# Side-chain changes in a nanobody modelled against kinesin light chain

The largely helical site on this kinesin light chain from Rotaria mixes aromatic and aliphatic side chains with asparagines and charged groups of both signs. A binder must cover the nonpolar patches while supplying partners for the polar groups it removes from water.

Target sequence, possibly a single domain: MDDYSKALEFYEKTHKIYEKALPPNHPDLAIPYNNIAAVHYKMNNYSKALEFYEKSHQIFEKALPTNHPDLATSYNNIASVYNDMGDYSKALEFYEKDLEITKNVLPPNHPDLAISYNNIGLLYDDMGDYSKALKFHETALAIRKESLPPEHPAIKRSIDNIASVKQKM

Starting nanobody (VHH): QVQLAETGGGLVQPGGARTLSCAASESISRFDVLGWYRQAPGKPRELVAEILFNGITNYGDSLKGRFTISRDNAANTVNLQMNNLAPEDTALYYCNAQRWRLKDFADYWGQGTQVTVSS

The predicted pose of the binder on its target:
């Protein structure tokens, strides 16, 4: 049995344990589904990844306020799968749902907000809209510089993303 | 805002033991990775130990067996048990937490707690 198959078995067993131990709408019931989805994503099984991310998202929607950061994370992950599938229209739709929550709920220098901007920048880069990609990556870098040490890997990633986009312009 | 606060540092004799504790302002179950790093004077920061959301642990080279990372969900802490301490273990020890998204991640750091092993 390969490592991904063992991971799937483990998370499926974990889900059964959580179902017995937790109330029906407890947000922790979404965790095994989120983990199963991530394994399928790493295997390039994008349809399966979406199926399990959507199951996780439905639990979060029932269990959490509509502006909760875990819903934003869920939207961001769904958008990222659509981006890698080449469905840029759907990817943008779900990144905008993520950003709507993170902009309205989180401080302007919050690291999750920088992630939202970074990932929209990656989407526009993949779409070939380098002007928008640059704008979003520069916004992510500005947030990270406000809250992180200069040598932080996230700052380096933003700088590298900006340089990569500029070379394509 | 996620805040991490380290405790348990101080002066220890060679061969001694010490437990470091890191309290988080949010539930530790919401992080994908929790870990301890250290930085000795004049050296880069290095991984000591980490524990993933699924319980898998990883240790820096030569530290497994002497150091043990664990979670205490009731106390909402991630702990580092350090045994058989030597002067080369003198360092500033940092708590780290990571929250993953598919294409990026956020990580959070404590201010650090000093462990000094006398010579």
């Amino acid at each position: 049995m390969d490592d991904y198959s063992k991971a799937l078995e483990f998370y499926e067993k974990t889900h059964k344990i959580y179902e017995k131990a937790l109330p029906p709408n407890h947000p922790d019931l979404a965790i095994p589904y989120n983990n199963i989805a991530a394994v399928h994503y790493k295997m390039n099984n994008y349809s399966k990844a979406l199926e399990f991310y959507e199951k996780s998202h439905q639990i979060f929607e029932k269990a959490l306020p509509t502006n909760h950061p875990d819903l934003a994370t869920s939207y961001n992950n769904i958008a990222s799968v659509y981006n890698d599938m080449g469905d840029y229209s759907k990817a943008l739709e779900f990144y905008e749902k993520d950003l709507e929550i993170t902009k309205n709920v989180l401080p302007p220098n919050h690291p999750d907000l920088a992630i939202s901007y970074n990932n929209i920048g990656l989407l526009y880069d993949d779409m070939g809209d380098y002007s928008k990609a640059l704008k979003f990556h520069e916004t992510a870098l500005a947030i990270r510089k406000e809250s992180l040490p200069p040598e932080h890997p996230a700052i380096k990633r933003s700088i590298d993303n900006i340089a990569s986009v500029k070379q394509k312009m | 805002q996620v805040q991490l606060a380290e405790t348990g540092g101080g002066l220890v004799q060679p061969g001694g033991a010490r437990t470091l504790s890191c309290a988080a302002s949010e539930s530790i179950s919401r992080f994908d990775v929790l870990g301890w790093y250290r930085q000795a004077p004049g050296k880069p920061r290095e991984l000591v130990a980490e524990i993933l959301f699924n319980g898998i642990t990883n240790y820096g080279d030569s530290l497994k067996g002497r150091f043990t990372i664990s979670r205490d969900n009731a106390a909402n802490t991630v702990n580092l048990q350090m045994n058989n301490l030597a002067p080369e273990d003198t360092a500033l020890y940092y708590c780290n937490a990571q929250r993953w998204r598919l294409k990026d991640f956020a990580d959070y750091w404590g201010q650090g707690t000093q462990v000094t092993v006398s010579s």

All structures and binding outcomes here were computed, not measured. A script chose the mutations, and each candidate was made from and compared with the working design, the best up to that point. Numbering is sequential along each chain, with no antibody scheme applied. The starting nanobody could not be placed reliably on the target.

## R30D

R30D, in CDR1, was predicted to impair binding. It reversed a positive charge, but neither version had a reliable pose from which to explain the result.

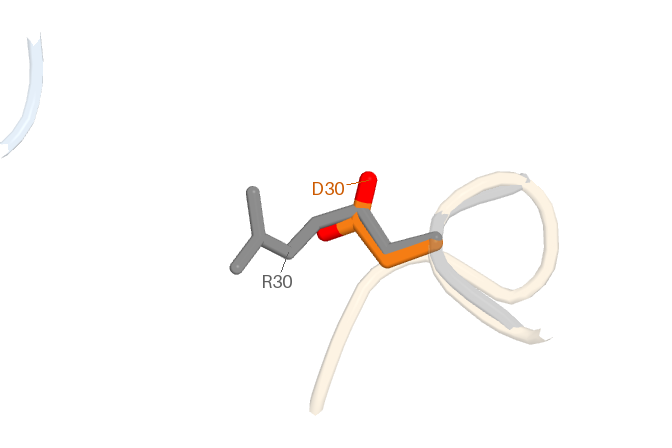
R30D is shown with the old side chain in gray and the new in orange; target residues, blue in other close-ups, are too distant to be drawn. Each close-up shows one of several predicted models, with close polar atoms joined by dashes; only those that persist from model to model count as bonds in the text.

## R30H, L102E and A106F

Combining R30H in CDR1 with L102E and A106F in CDR3 gave a candidate that ranked lower. The loops lost a positive charge and gained an acid and aromatic bulk. Placement remained uncertain, and no single mutation could be blamed.

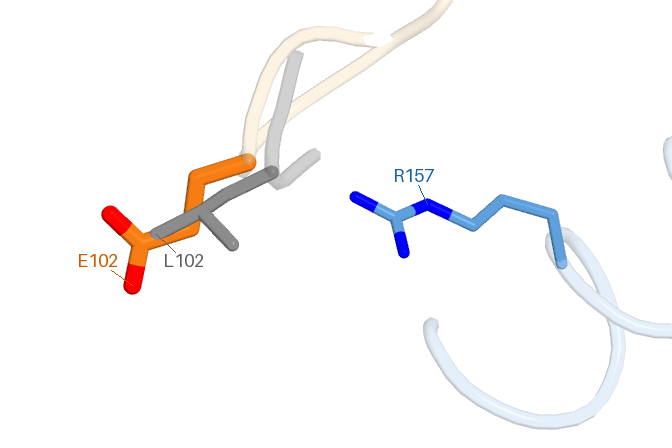
L102E is shown with target Arg157.

## N54D, D104S and Y108L

With N54D in CDR2 and D104S and Y108L in CDR3, the nanobody came out behind in the prediction. One loop gained a carboxylate while the other lost a carboxylate and a ring, but no dependable contacts explained the decline.

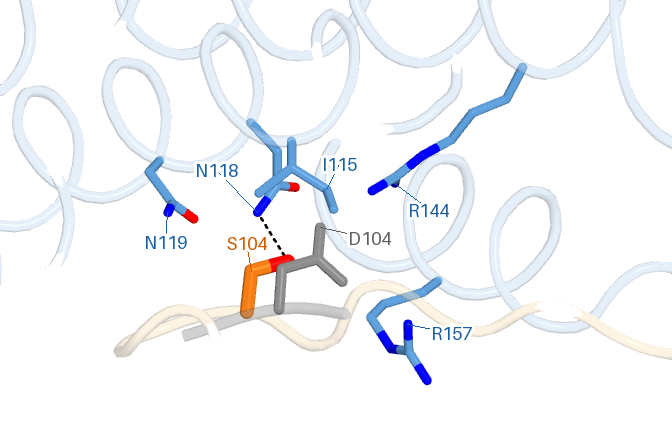
D104S is shown with target Asn118, Asn119, Arg144 and Arg157.

## K103R

The CDR3 mutation K103R ranked lower. It kept the charge while replacing a compact amine with a broad guanidinium group. Shape may therefore have mattered, although the binding geometry was unresolved.

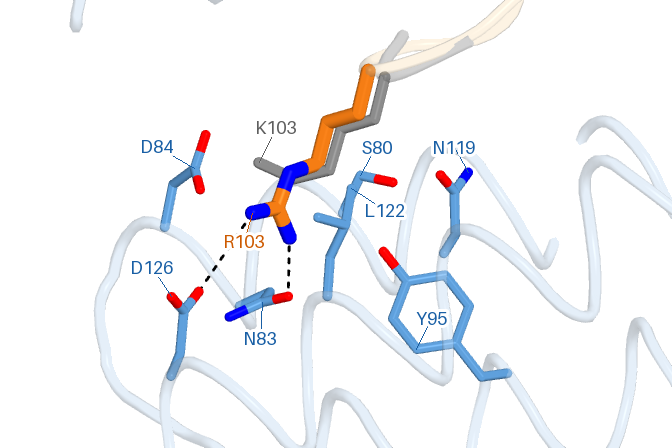
K103R is shown with target Ser80, Asp84, Leu122 and Asp126.

## R101K, D104V and F105L

Together, R101K, D104V and F105L were predicted to impair binding. CDR3 gave up a guanidinium, a carboxylate and an aromatic ring at once, and no trustworthy pose indicated which mattered.

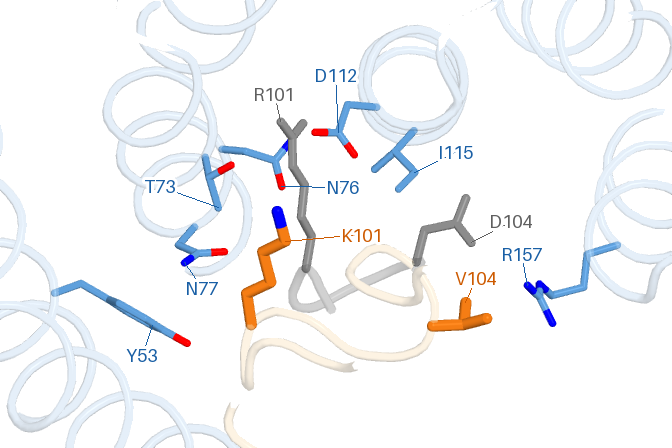
R101K and D104V are shown with target Thr73, Asn76, Asp112 and Arg157.

## F53I

F53I, in CDR2, left the prediction essentially unchanged. Exchanging a ring for a branched hydrophobic side chain did not settle the pose, and the starting sequence remained the working design.

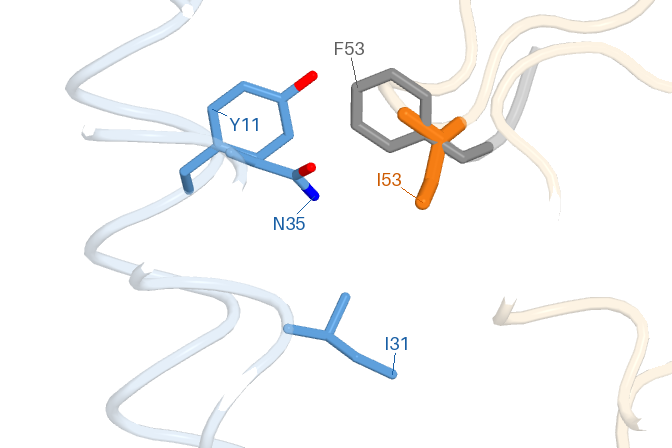
F53I is shown with target Tyr11, Ile31 and Asn35.

## A106H

A106H, in CDR3, was predicted to improve binding and was carried forward. The nanobody now adopted a well-defined pose, with its His106 against target Pro111, Ile115, Arg144 and Leu148 and hydrogen-bonded to Arg144. Unlike alanine, histidine offers both a flat surface and polar ring atoms, which plausibly suited this mixed patch.

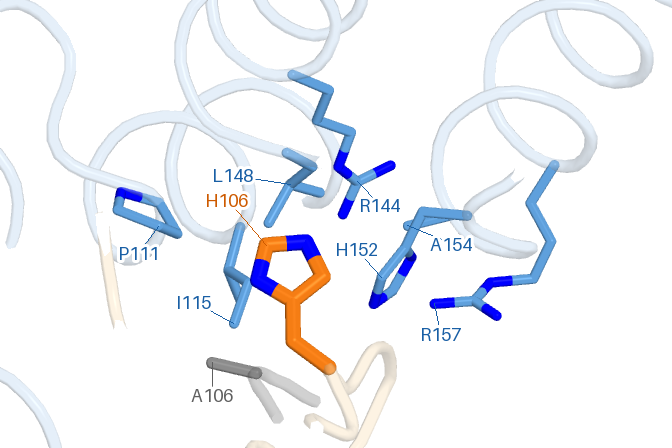
A106H is shown with target Pro111, Ile115, Arg144 and Leu148.

## N54Y, L102I and F105Y

Adding N54Y in CDR2 with L102I and F105Y in CDR3 produced a candidate predicted to bind worse. In the working design, binder Asn54 had only grazed the target, while Leu102 lay against target Tyr41, Tyr53, Asn77 and Ser80, and binder Phe105 met target Arg157. The candidate lost its defined pose, so the cause could not be traced, and it was set aside.

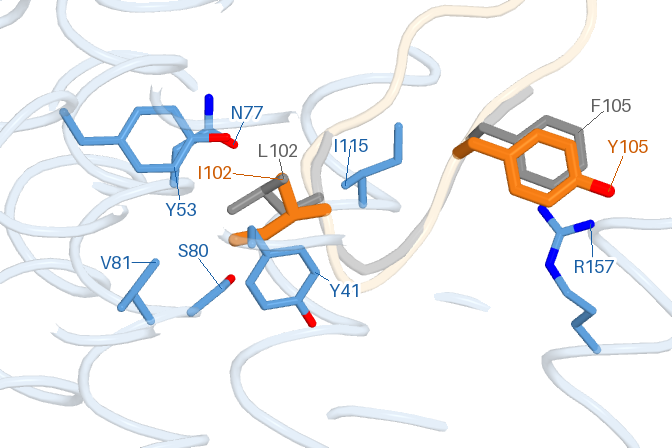
L102I and F105Y are shown with target Tyr41, Tyr53, Asn77 and Arg157.

## S29E, N54Y and F105Y

The combination of S29E in CDR1, N54Y and F105Y came out ahead in the prediction and became the working design. Binder Tyr54 replaced asparagine's glancing contact with packing against target Tyr4, Ala7, Tyr11 and Val39, and its backbone hydrogen-bonded to Tyr11. Binder Tyr105 kept phenylalanine's contacts with target Arg157 and added a hydrogen bond. Neither serine nor glutamate at binder position 29 made a persistent contact.

Elsewhere, binder Phe53 and Ile56 gained contact with target Tyr11 and Asp3, respectively, while binder Arg99 lost a salt bridge to target Asp112. Better coverage of the aromatic patch may have contributed, but this comparison isolated no single mutation.

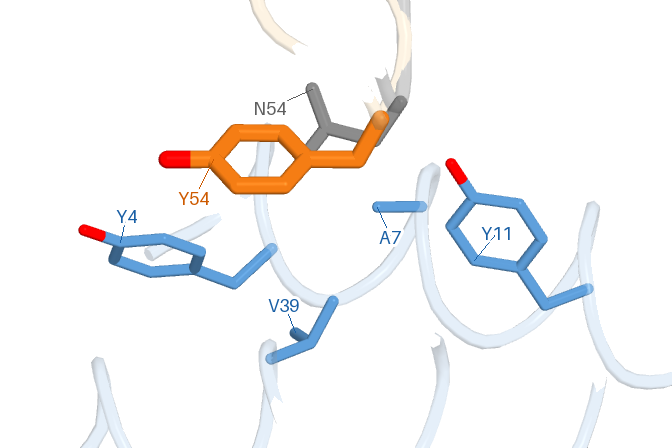
N54Y is shown with target Tyr4, Ala7, Tyr11 and Val39.

## Y54N

The reversion Y54N ranked far lower. Without the ring that had covered target Tyr4, Ala7, Tyr11 and Val39, the nanobody could no longer be placed reliably. This single change supported keeping binder Tyr54 in this background, although asparagine had allowed a defined pose before S29E and F105Y were added.

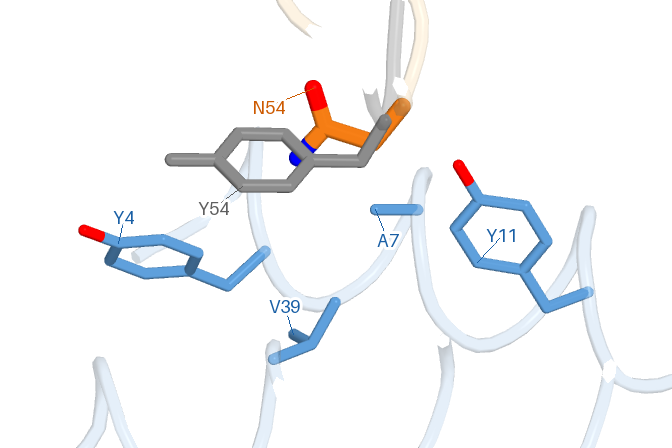
Y54N is shown with target Tyr4, Ala7, Tyr11 and Val39.

## F53I, Y54Q and I56L

Changing CDR2 through F53I, Y54Q and I56L was predicted to impair binding. Binder Phe53 had rested on target Tyr11, Asn35, Ala38 and Val39, whereas isoleucine only brushed Asn35. Binder Gln54 lay against target Phe10 and Tyr11, and binder Leu56 lost the contact with target Asp3. Reduced packing across the loop was a likely cause, and none of these mutations was kept.

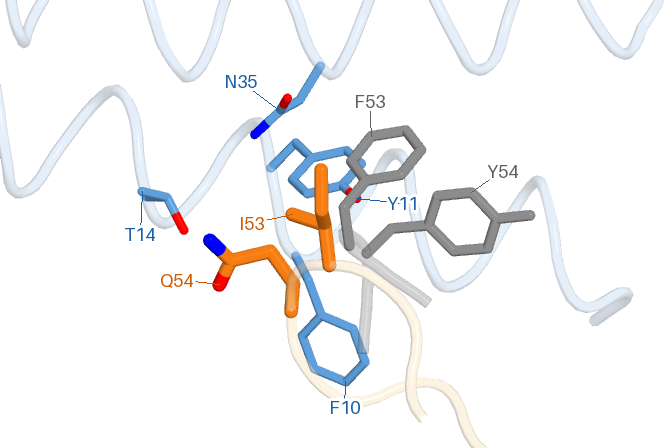
Y54Q and F53I are shown with target Phe10, Tyr11, Thr14 and Asn35.

## R30K, R99W and L102I

The candidate carrying R30K in CDR1 and R99W and L102I in CDR3 was predicted to bind far better, and became the working design. Binder Lys30 preserved the salt bridge to target Asp70 and added packing against Ile31. Binder Arg99 had only skimmed target Ile115, whereas tryptophan hydrogen-bonded to target Asp112. Binder Ile102 retained leucine's packing partners, and its backbone now hydrogen-bonded to target Asn76, Asn77 and Asn119, whose amides are well suited to pairing with an exposed main chain.

Binder Glu29 also gained hydrogen bonds to target Tyr18 and Asn35, although binder Arg101 lost some backbone-mediated ones. The gain belonged to the set as a whole. L102I had also appeared in a lower-ranked combination, so its own contribution remained uncertain.

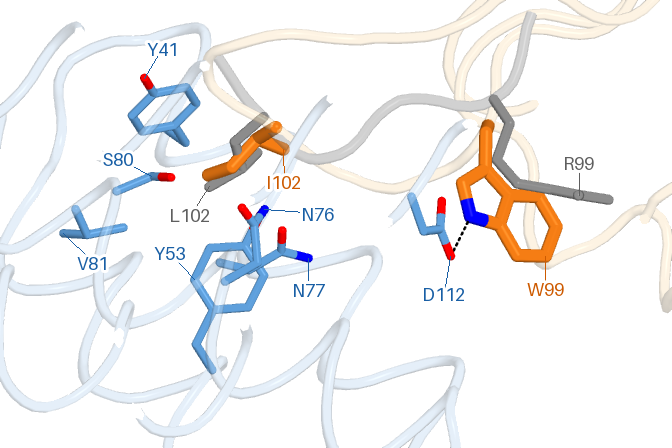
L102I and R99W are shown with target Tyr41, Tyr53, Asn76, Asn77 and Asp112.

## Y54F, I56L and Y108K

Y54F and I56L in CDR2, together with Y108K in CDR3, came out far behind in the prediction and were discarded. Binder Tyr54 had been lying against target Phe10 and Tyr11, with binder Ile56 on target Asp3 and binder Tyr108 on target Pro111. No reliable pose survived, leaving the lost hydroxyl, the altered branching and the exchange of a ring for a charge all possible causes.

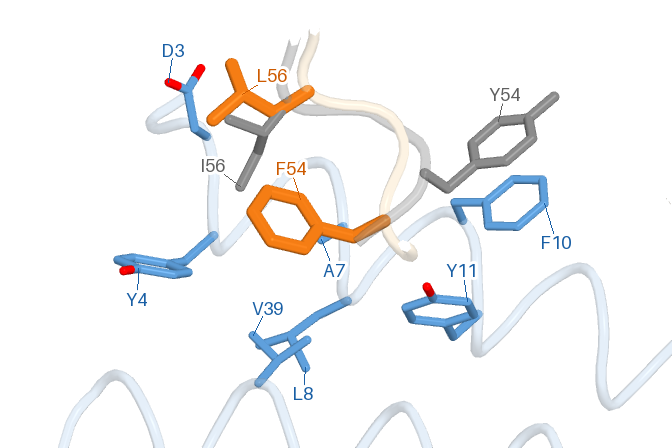
Y54F and I56L are shown with target Asp3, Tyr4, Phe10 and Tyr11.

## Y54G, R101W and I102Y

The nanobody ranked far lower with Y54G in CDR2 and R101W and I102Y in CDR3. In the working design, which was retained, binder Arg101 formed salt bridges with target Asp98 and Asp112 and a hydrogen bond with Ser116. The mutations removed that charge, deleted the ring at binder position 54 and enlarged position 102. Any of these could have mattered, but the new pose was too uncertain to interpret.

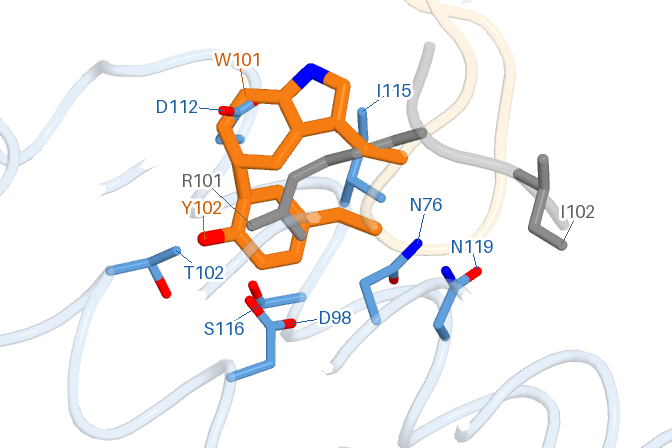
I102Y and R101W are shown with target Asn76, Asp98, Asp112 and Asn119.

## R101L

On its own, R101L was predicted to impair binding severely and was not kept. Leucine still touched target Thr73, Asn76 and Ile115 but could not reproduce arginine's bonds to Asp98, Asp112 and Ser116. Binder Trp99 switched its hydrogen bond from target Asp112 to Thr73, and the binder's Ile102 backbone lost its bonds to target Asn76 and Asn119. Nonpolar packing alone appeared insufficient in this acidic region.

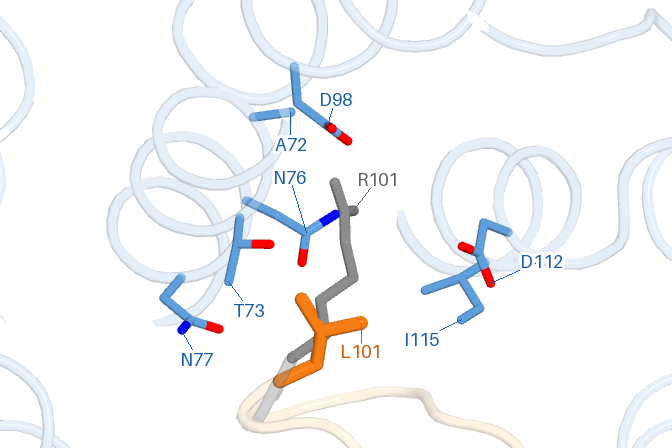
R101L is shown with target Thr73, Asp98, Asp112 and Ile115.

## R101H

R101H came out behind in the prediction. Histidine preserved the packing against target Thr73, Asn76, Asp112 and Ile115 but, being shorter and mostly neutral, formed neither the salt bridges nor the Ser116 hydrogen bond. Binder Trp99 and Ile102 again lost hydrogen bonds, suggesting that arginine also helped to position its neighbours.

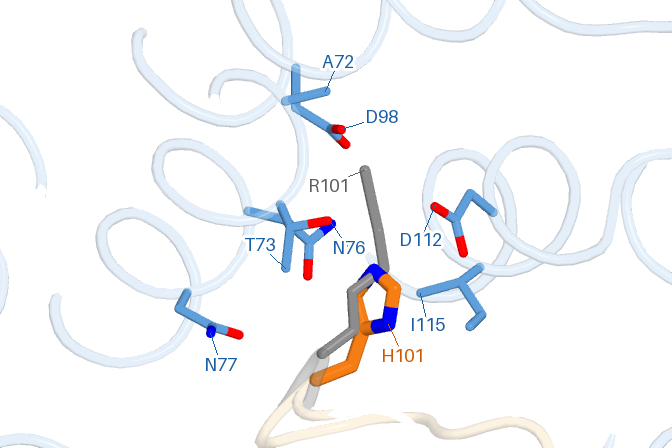
R101H is shown with target Asn76, Asp98, Asp112 and Ile115.

## The resulting design: S29E, R30K, N54Y, R99W, L102I, F105Y and A106H

The best design overall arose when R30K, R99W and L102I joined the earlier A106H, S29E, N54Y and F105Y. It ranked far higher than the starting nanobody, and its interface was modelled with confidence.

Final sequence: QVQLAETGGGLVQPGGARTLSCAASESIEKFDVLGWYRQAPGKPRELVAEILFYGITNYGDSLKGRFTISRDNAANTVNLQMNNLAPEDTALYYCNAQWWRIKDYHDYWGQGTQVTVSS

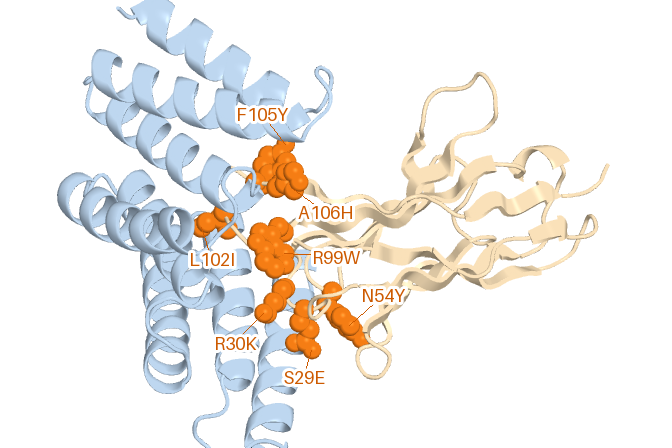
The final complex is shown with the target in pale blue, the binder in pale orange and the side chains that differ from the start as orange spheres.

## What the predictions favored

CDR3 carried most of the modelled interface. Its clearest preference was for a long, positively charged side chain, Arg101, reaching target Asp98 and Asp112. On either side, binder Trp100 and Ile102 supplied hydrophobic packing while their backbones paired with target asparagines. Binder Lys103 complemented target Asp84, and binder Asp104 complemented target Arg144 and Arg157. At binder position 106, histidine was favored over alanine beside target Pro111 and Leu148.

In CDR2, the predictions favored the aromatic Tyr54 against target Phe10 and Tyr11, with binder Phe53 packing nearby. Support was less direct for the binder's hydrogen-bonding Glu29, Trp99 and Tyr105, its salt-bridging Lys30 and the choice of isoleucine at 102, because each arrived in a combination.

The predictions argued most directly against leucine or histidine at binder position 101 and against returning to asparagine at 54. An acid at 30 and arginine at 103 were also disfavored, though only in the poorly placed starting design. Overall, they favored aromatic cover for the target's nonpolar patch, backbone partners for its asparagines and opposite charges long enough to reach its acidic and basic groups.